Nanobody design against a Devosia antibiotic biosynthesis monooxygenase

Target, antibiotic biosynthesis monooxygenase from Devosia sp. (possibly one domain of it): MRFINIWFKCRPGEAEQLLAIFRPMLPWIRARDGVLYFEPSLRDAEPDTVLVSECFASDAAHAAMWATPEFRRVGDALDRLVISRRVDVHHADTVLTDMRGDDPPDAGTGRLPPQTPADPP

Starting nanobody, numbered sequentially along the chain: QVQLVESGGGLVQPGGSLRLSCVASGFTVSSYSINWFRQAPGKEREFVAGVGSFGGRLYYADSVKGRFTVSRDDAKNTVYLQMNSLKPEDTGVYYCKRYDPALLEDLWGQGTQVTVSS

Here is the predicted structure of the unmutated complex.
């Protein structure tokens, strides 16, 4: 599995515009083969930074999504707002999911629960 | 070895014109989004104009629409920024940038200075 954290820095006041690029695309992105999760978020302590946490089944799944015309348009739009980025890439064999509660969610799969985009905070 | 090199900056009077060039080496410009940014002293870099990686679409910041034109010459592997009706507010260092989504890397040029003053 390939895990990616990307911190996108933008100009002051532009973080919501950056999120708005992802928001309409999230259902399509999350439906791509080998996308395990894709989660953009604001950073409370760094208001000009958007964190995108991503997980792909493989390096090939990540590359295949970026090769699509749909996602290249997302990349083009991001590139107009992003003034710098930090990227951390990790590889792992498994994900352990520990959900301490009654039923549900199920604690048994080793996979994160399905997440749907909420309205932005 | 991949590289972007800007040129064509200089000193110009208000209302004047300049043409900037961004020459790429080690990759094909038509395969990437190539964007011009500028940075005034004490400010963050801001988007100016660019050409998209898909279909060659052109994009402009509101502050430069109607005054600036971006273009791409694939035979010369070069992106141009034609700047007309220049204002003192357009003063800054102009950079071209490429993002590689496969490598998760930004490539910046060295910048070229544009100064608009009477």
């Amino acid at each position: 599995m390939r895990f990616i954290n990307i911190w996108f820095k933008c100009r002051p006041g532009e973080a919501e515009q950056l999120l708005a690029i992802f928001r309409p695309m999230l259902p399509w992105i999350r439906a791509r083969d080998g996308v395990l999760y894709f989660e953009p978020s604001l950073r409370d302590a760094e208001p000009d930074t958007v964190l995108v946490s991503e997980c792909f089944a493989s390096d090939a799944a990540h590359a295949a999504m970026w090769a699509t015309p749909e996602f290249r348009r997302v990349g083009d739009a991001l590139d107009r707002l992003v003034i710098s980025r930090r990227v951390d890439v990790h590889h792992a064999d498994t994900v352990l999911t520990d959900m301490r509660g009654d039923d549900p969610p199920d604690a048994g799969t080793g996979r994160l629960p399905p997440q749907t985009p909420a309205d932005p905070p | 070895q991949v590289q972007l090199v800007e040129s064509g900056g200089g000193l110009v009077q208000p209302g004047g014109s300049l043409r900037l060039s961004c020459v790429a080496s080690g990759f094909t410009v038509s395969s990437y989004s190539i964007n011009w940014f500028r940075q005034a002293p004490g400010k963050e870099r801001e988007f100016v104009a660019g050409v998209g990686s898909f279909g060659g679409r052109l994009y402009y910041a509101d502050s430069v629409k109607g005054r600036f034109t971006v273009s791409r010459d694939d035979a010369k592997n070069t992106v141009y920024l034609q700047m007309n009706s220049l204002k003192p507010e357009d003063t800054g260092v102009y950079y071209c940038k490429r993002y590689d989504p496969a490598l998760l890397e930004d490539l910046w040029g060295q910048g070229t200075q544009v100064t608009v003053s009477s």

All structures and binding changes here are computational predictions, not measurements.

1. What happens when the binder receives S31→R in CDR1, with Y99→W and D106→H in CDR3? Result: The variant is predicted to diminish binding. Neither it nor the starting nanobody has a reliable placement on the target, so contacts cannot explain the difference. The starting sequence remains the working design.

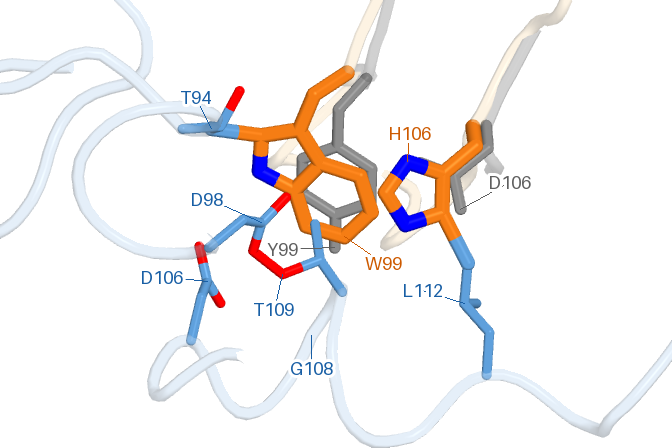
Y99→W and D106→H near target D98, D106 and L112, with the old binder overlaid on the new pose (old side chains gray, new ones orange, target residues blue). The close-ups each come from a single predicted structure, whose polar contacts are dashed; the discussion ignores those that don't recur across predictions.

2. How does the binder fare with S31→K, Y99→K and L104→M? Result: This combination is computed to be unfavorable. It adds positive charge to CDR1 and CDR3, but the binding position stays uncertain, leaving no contacts to interpret.

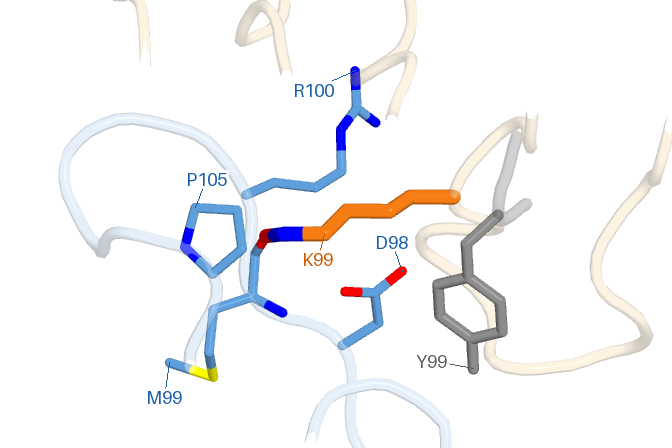
Y99→K near target D98, M99 and R100, with the old binder overlaid on the new pose.

3. What do S33→K and N35→S in CDR1 do alongside F54→I in CDR2? Result: Together they are predicted to diminish binding. With no dependable model of the complex, the cause is unclear.

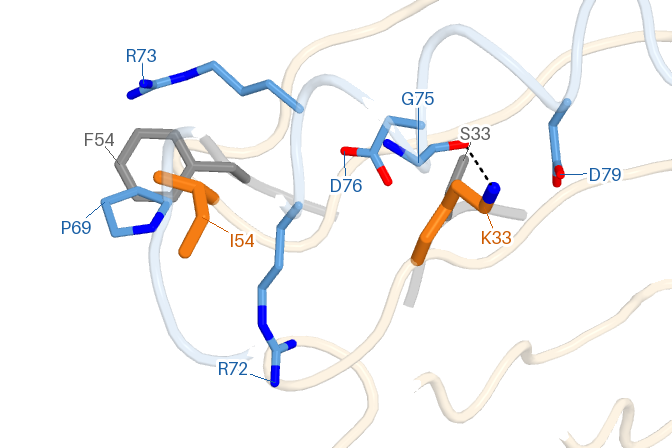
F54→I and S33→K with target R72, R73, D76 and D79.

4. What is the effect of S33→N, K97→D and Y99→D? Result: The set is computed to be unfavorable. CDR3 becomes more acidic and the nanobody still finds no convincing site, so the starting sequence is retained.

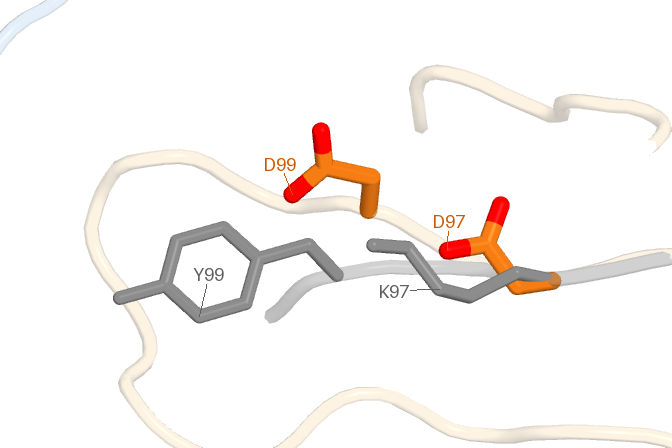
Y99→D and K97→D, with the old binder overlaid on the new pose and no target residue close enough to draw.

5. How does CDR2 respond to F54→Y, G55→E and Y59→F? Result: The variant is predicted to boost binding, and a defined interface appears. Binder Y54 rests against target P69, R72 and R73, hydrogen-bonds to R73, and makes a backbone hydrogen bond with target D76. Binder F59 grazes target D76 and R80, while E55 has no consistent partner. Tyrosine plausibly suits this arginine-rich helical surface by offering both a flat ring and a polar tip, though its contribution is not isolated. This becomes the working design.

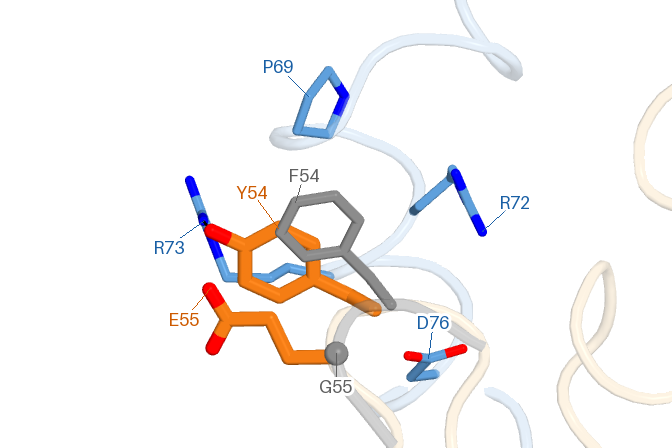
F54→Y and G55→E with target P69, R72, R73 and D76.

6. What follows from Y99→G, P101→N and L103→E in CDR3? Result: These replacements are computed to be favorable. Binder E103 forms a salt bridge with R2 on a target strand, where leucine had no lasting contact. Y99's packing on target W66 and R85 gives way to a glycine that just brushes target D79. N101 only skims W66, which proline packed against, and binder A102 now lies on that ring.

There are costs: binder N35 and K97 lose their hydrogen bond and salt bridge, respectively, to target D79, and Y54 loses its hydrogen bond to target R73. The new charge pair and a more pliable loop may outweigh these losses. All three replacements are carried forward.

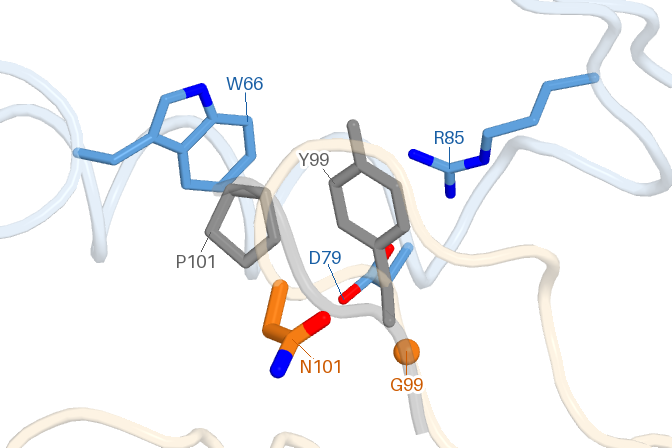
Y99→G and P101→N with target W66, D79 and R85.

7. What if the binder takes S31→A and Y54→F, each removing a hydroxyl? Result: The pair is predicted to diminish binding sharply. Position 31 gives up a faint contact with target R72. Y54 packed on target P69 and R73 and bonded to D76 through its backbone, whereas F54 only packs on R72. The ring seems to sit differently without its hydroxyl, although S31→A may share the blame.

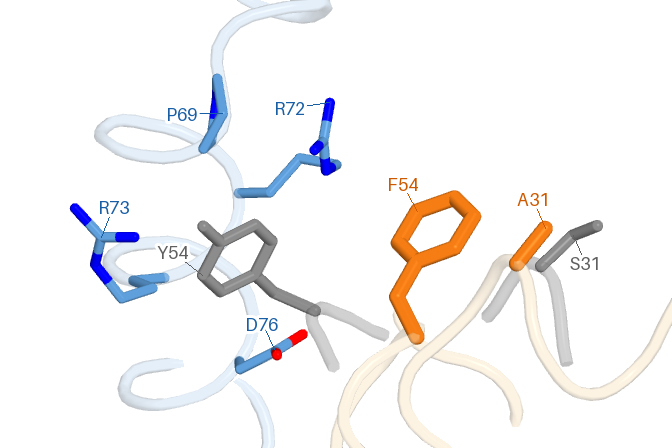
Y54→F and S31→A with target P69, R72, R73 and D76.

8. How do S33→R and F59→Y affect the working design? Result: They are computed to be strongly unfavorable, and the binding arrangement becomes uncertain. Binder S33 sat against target D76 and hydrogen-bonded to D79, while F59 packed on target R80. Arginine complements those aspartates in charge but may be too long for a spot that serine fits.

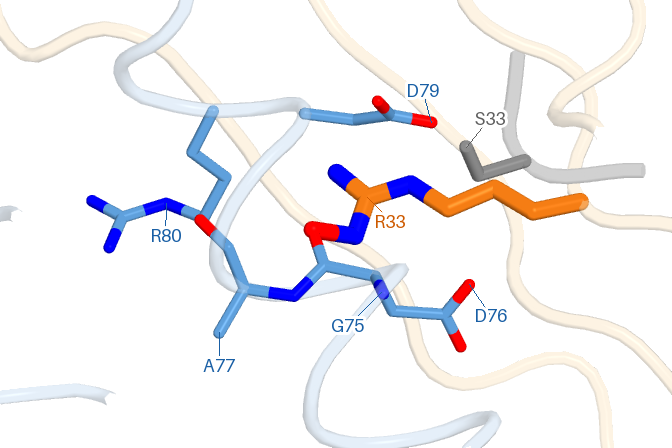
S33→R with target D76, D79 and R80.

9. What comes of F59→W, D100→E and E103→T? Result: A large drop in binding is predicted. Binder W59 still packs on target R80, but both CDR3 replacements break salt bridges. E100 only grazes target W66, D79 and R85, where aspartate paired with R85, and T103 loses target R2. New packing between binder L104 and target V87 does not compensate. Since glutamate keeps the charge at 100, side-chain length probably matters too.

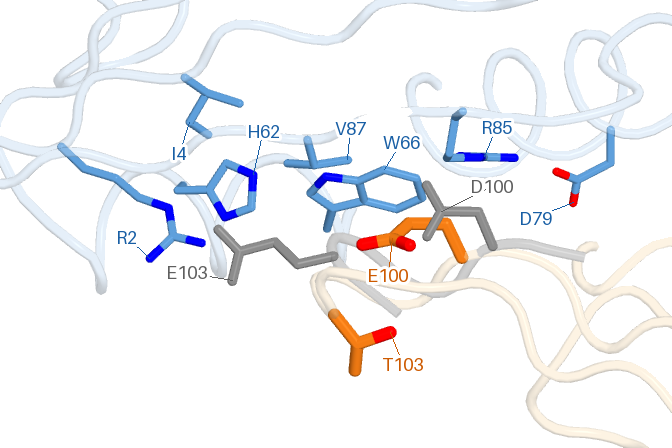
D100→E and E103→T with target R2, W66, D79 and R85.

10. Where do S33→G, K97→D and G99→K lead? Result: The variant is computed to be highly unfavorable, with no trustworthy placement. Glycine removes the binder hydroxyl that bonded to target D79. Binder K97, although near the like-charged target R85, donated hydrogen bonds to the backbone of target D79 and V82, which an aspartate side chain cannot do. Lysine at 99 also adds bulk where glycine lightly met D79.

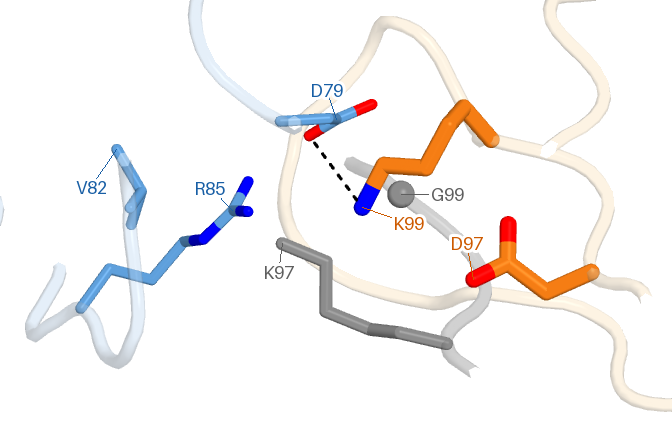
G99→K and K97→D with target D79, V82 and R85.

11. What does pairing S33→D with G52→F do? Result: It is predicted to diminish binding greatly, and the interface is no longer well defined. Both binder positions lay next to target D76. Aspartate at 33 would probably be repelled by target D76 and D79, and phenylalanine may not fit in the space glycine occupied.

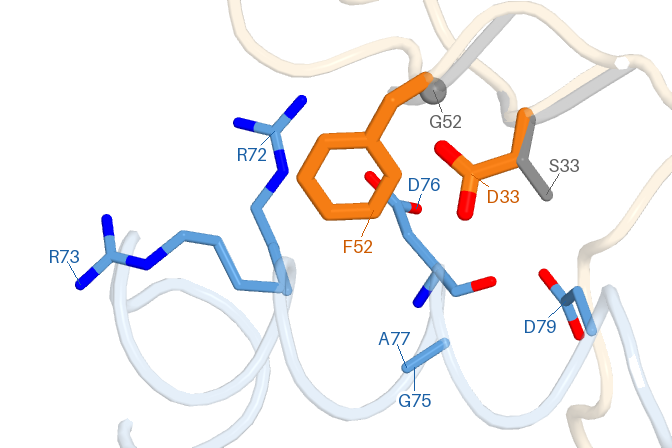
S33→D and G52→F with target R73, D76 and D79, the variant overlaid on the earlier design's pose.

12. How do the CDR2 replacements S53→K and Y54→M perform? Result: They are computed to be very unfavorable, leaving the nanobody without a credible position. Binder S53 held target D76 through both backbone and side chain, a short-range arrangement that lysine is unlikely to reproduce. Methionine lacks the ring that Y54 laid against target P69 and R73.

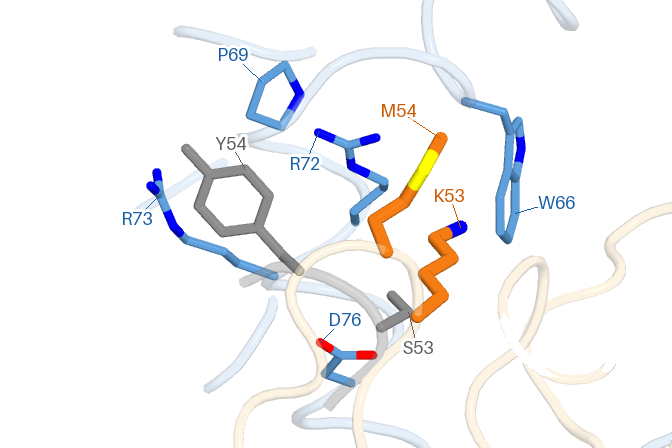
S53→K and Y54→M with target P69, R72, R73 and D76.

13. What happens with S33→A and Y54→H? Result: Predicted binding falls steeply, and the placement again becomes unreliable. Alanine is small but cannot make binder S33's hydrogen bond to target D79, and histidine offers a smaller ring to target P69 and R73. Either change could be responsible.

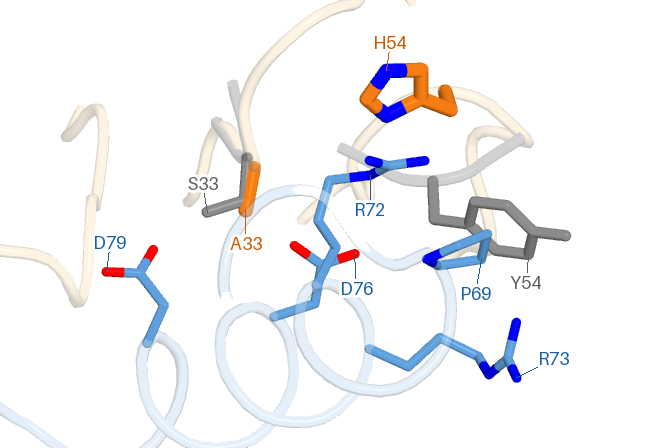
Y54→H and S33→A with target P69, R73, D76 and D79.

14. What is the effect of G52→S in CDR2 with L104→G in CDR3? Result: The pair is predicted to boost binding substantially. Binder S52 packs against target D76, which glycine only brushed. G104 lightly meets target R85, whereas leucine had no persistent contact. Serine may fill a small gap while glycine lets CDR3 settle, but these modest contact changes do not fully explain so large a gain. The variant becomes the working design.

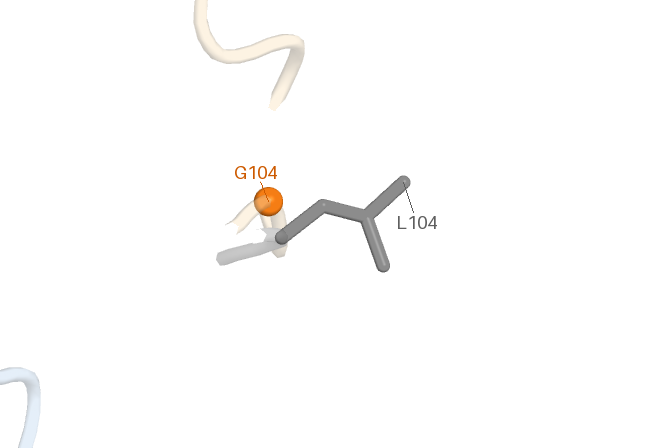
L104→G, with no target residue close enough to draw.

15. How does the binder fare with F59→L and D100→S? Result: This variant is computed to be strongly unfavorable. Binder L59 still packs on target R80. S100 keeps the backbone bond to target D79 and the packing on R85, but a neutral hydrogen bond replaces the salt bridge to R85. Binder W108 leaves target I83, while S31 gains a backbone bond to target R72. Losing the charge at 100, the ring at 59, or both likely accounts for the decline.

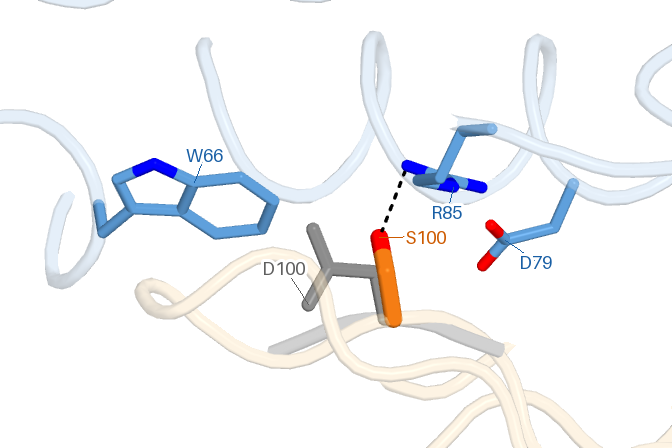
D100→S with target W66, D79 and R85.

16. What do Y54→D, D100→Y and D106→N do together? Result: They are predicted to diminish binding markedly. Binder D54 trades tyrosine's packing on target R72 for packing and a salt bridge with R73, but sits near the like-charged target D76. Y100 keeps only the packing on target R85, and N106 has no stable contact, so both salt bridges to R85 disappear.

Binder K97 loses its hydrogen bond to the target D79 backbone, and W108 loses target I83. New hydrogen bonds from binder S33 and N35 to target D76 and D79 do not make up for this, nor does easing like-charge encounters at 97 and 106. The pattern suggests that R85 needs acidic partners.

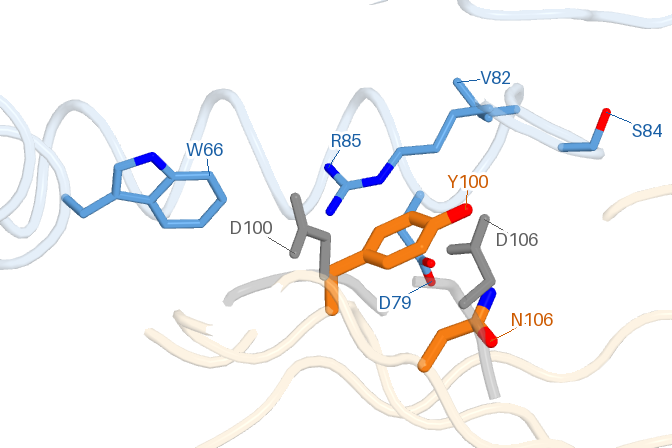
D100→Y and D106→N with target W66, D79 and R85.

17. What follows from S52→R and E55→Y in CDR2? Result: The combination is computed to be highly unfavorable, and no clear binding arrangement survives. In the working design, binder E55 now forms a salt bridge with target R73, which tyrosine cannot make. Arginine at 52, like phenylalanine earlier, may be too large beside target D76.

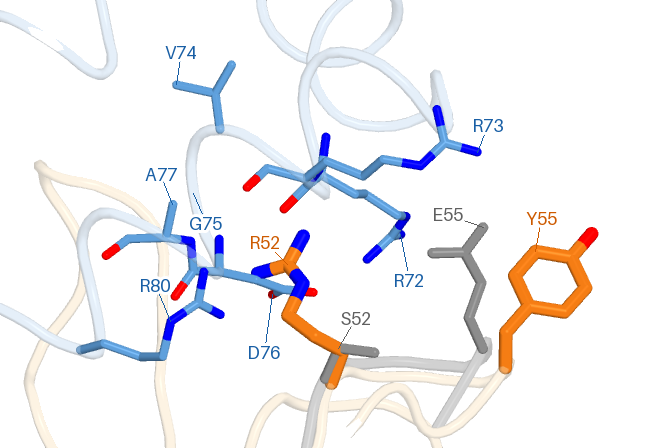
E55→Y and S52→R with target R73, D76 and R80, the variant overlaid on the earlier design's pose.

18. How do S52→P, F59→Y and K97→L affect the binder? Result: They are predicted to diminish binding severely, and the nanobody's position is left in doubt. Proline may distort CDR2 where serine met target D76, tyrosine adds a hydroxyl to the ring that packed on target R80, and leucine cannot replace K97's hydrogen bonds to the target backbone. Their separate effects are unknown.

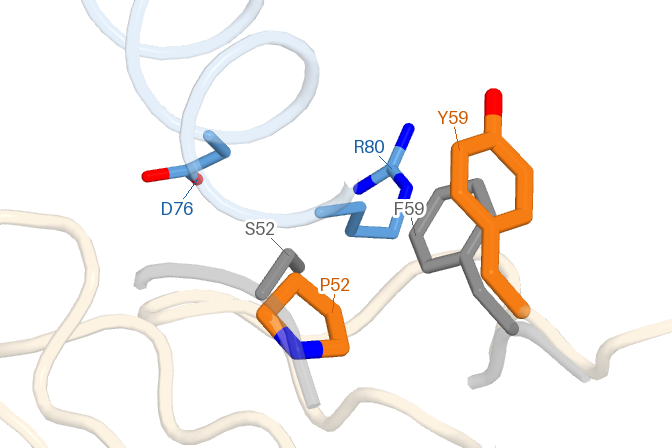
F59→Y and S52→P with target D76 and R80, the variant overlaid on the earlier design's pose.

The best design overall is variant 14, carrying G52→S, F54→Y, G55→E, Y59→F, Y99→G, P101→N, L103→E and L104→G. It has a confidently modelled interface and is predicted to bind far better than the starting nanobody.

Final sequence: QVQLVESGGGLVQPGGSLRLSCVASGFTVSSYSINWFRQAPGKEREFVAGVSSYEGRLFYADSVKGRFTVSRDDAKNTVYLQMNSLKPEDTGVYYCKRGDNAEGEDLWGQGTQVTVSS

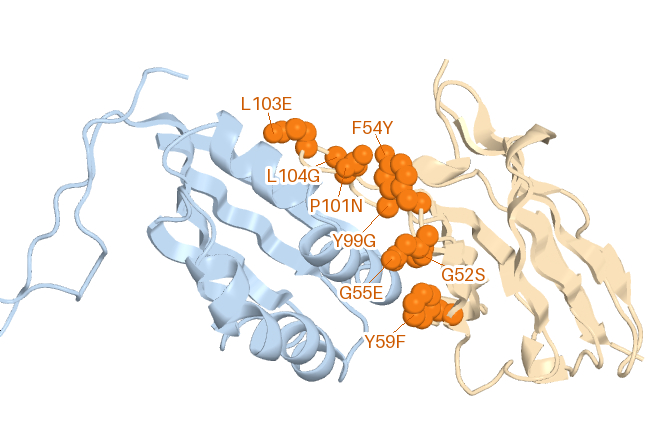
The final complex, with the target pale blue, the binder pale orange and side chains that differ from the start as orange spheres.

What does this target want from a binder? On its helical face, the predictions favor small polar side chains beside the aspartates: binder S33, S52 and S53 against target D76, with S33 also bonding to D79. Binder K97 reaches the backbone of target D79 and V82.

The target's arginines favor acids and aromatic rings. Binder D100 and D106 pair with target R85, E103 with R2, E55 with R73, and framework E46 with R11. Binder Y54 packs on target R72, N101 hydrogen-bonds to it, and F59 joins framework F37 and F47 around target R80. Binder A102 and W108 add nonpolar contacts with target W66 and I83, while glycines at 99 and 104 may help CDR3 fit.

The predictions argue against bulky residues at binder positions 33, 52 and 53, acids facing target D76 and D79, and removing the partners of target R85, R2 and R73. Even conservative replacements at binder 54, 59 and 100 appear in unfavorable variants. Because every variant combines replacements, these preferences are inferences from the overall pattern.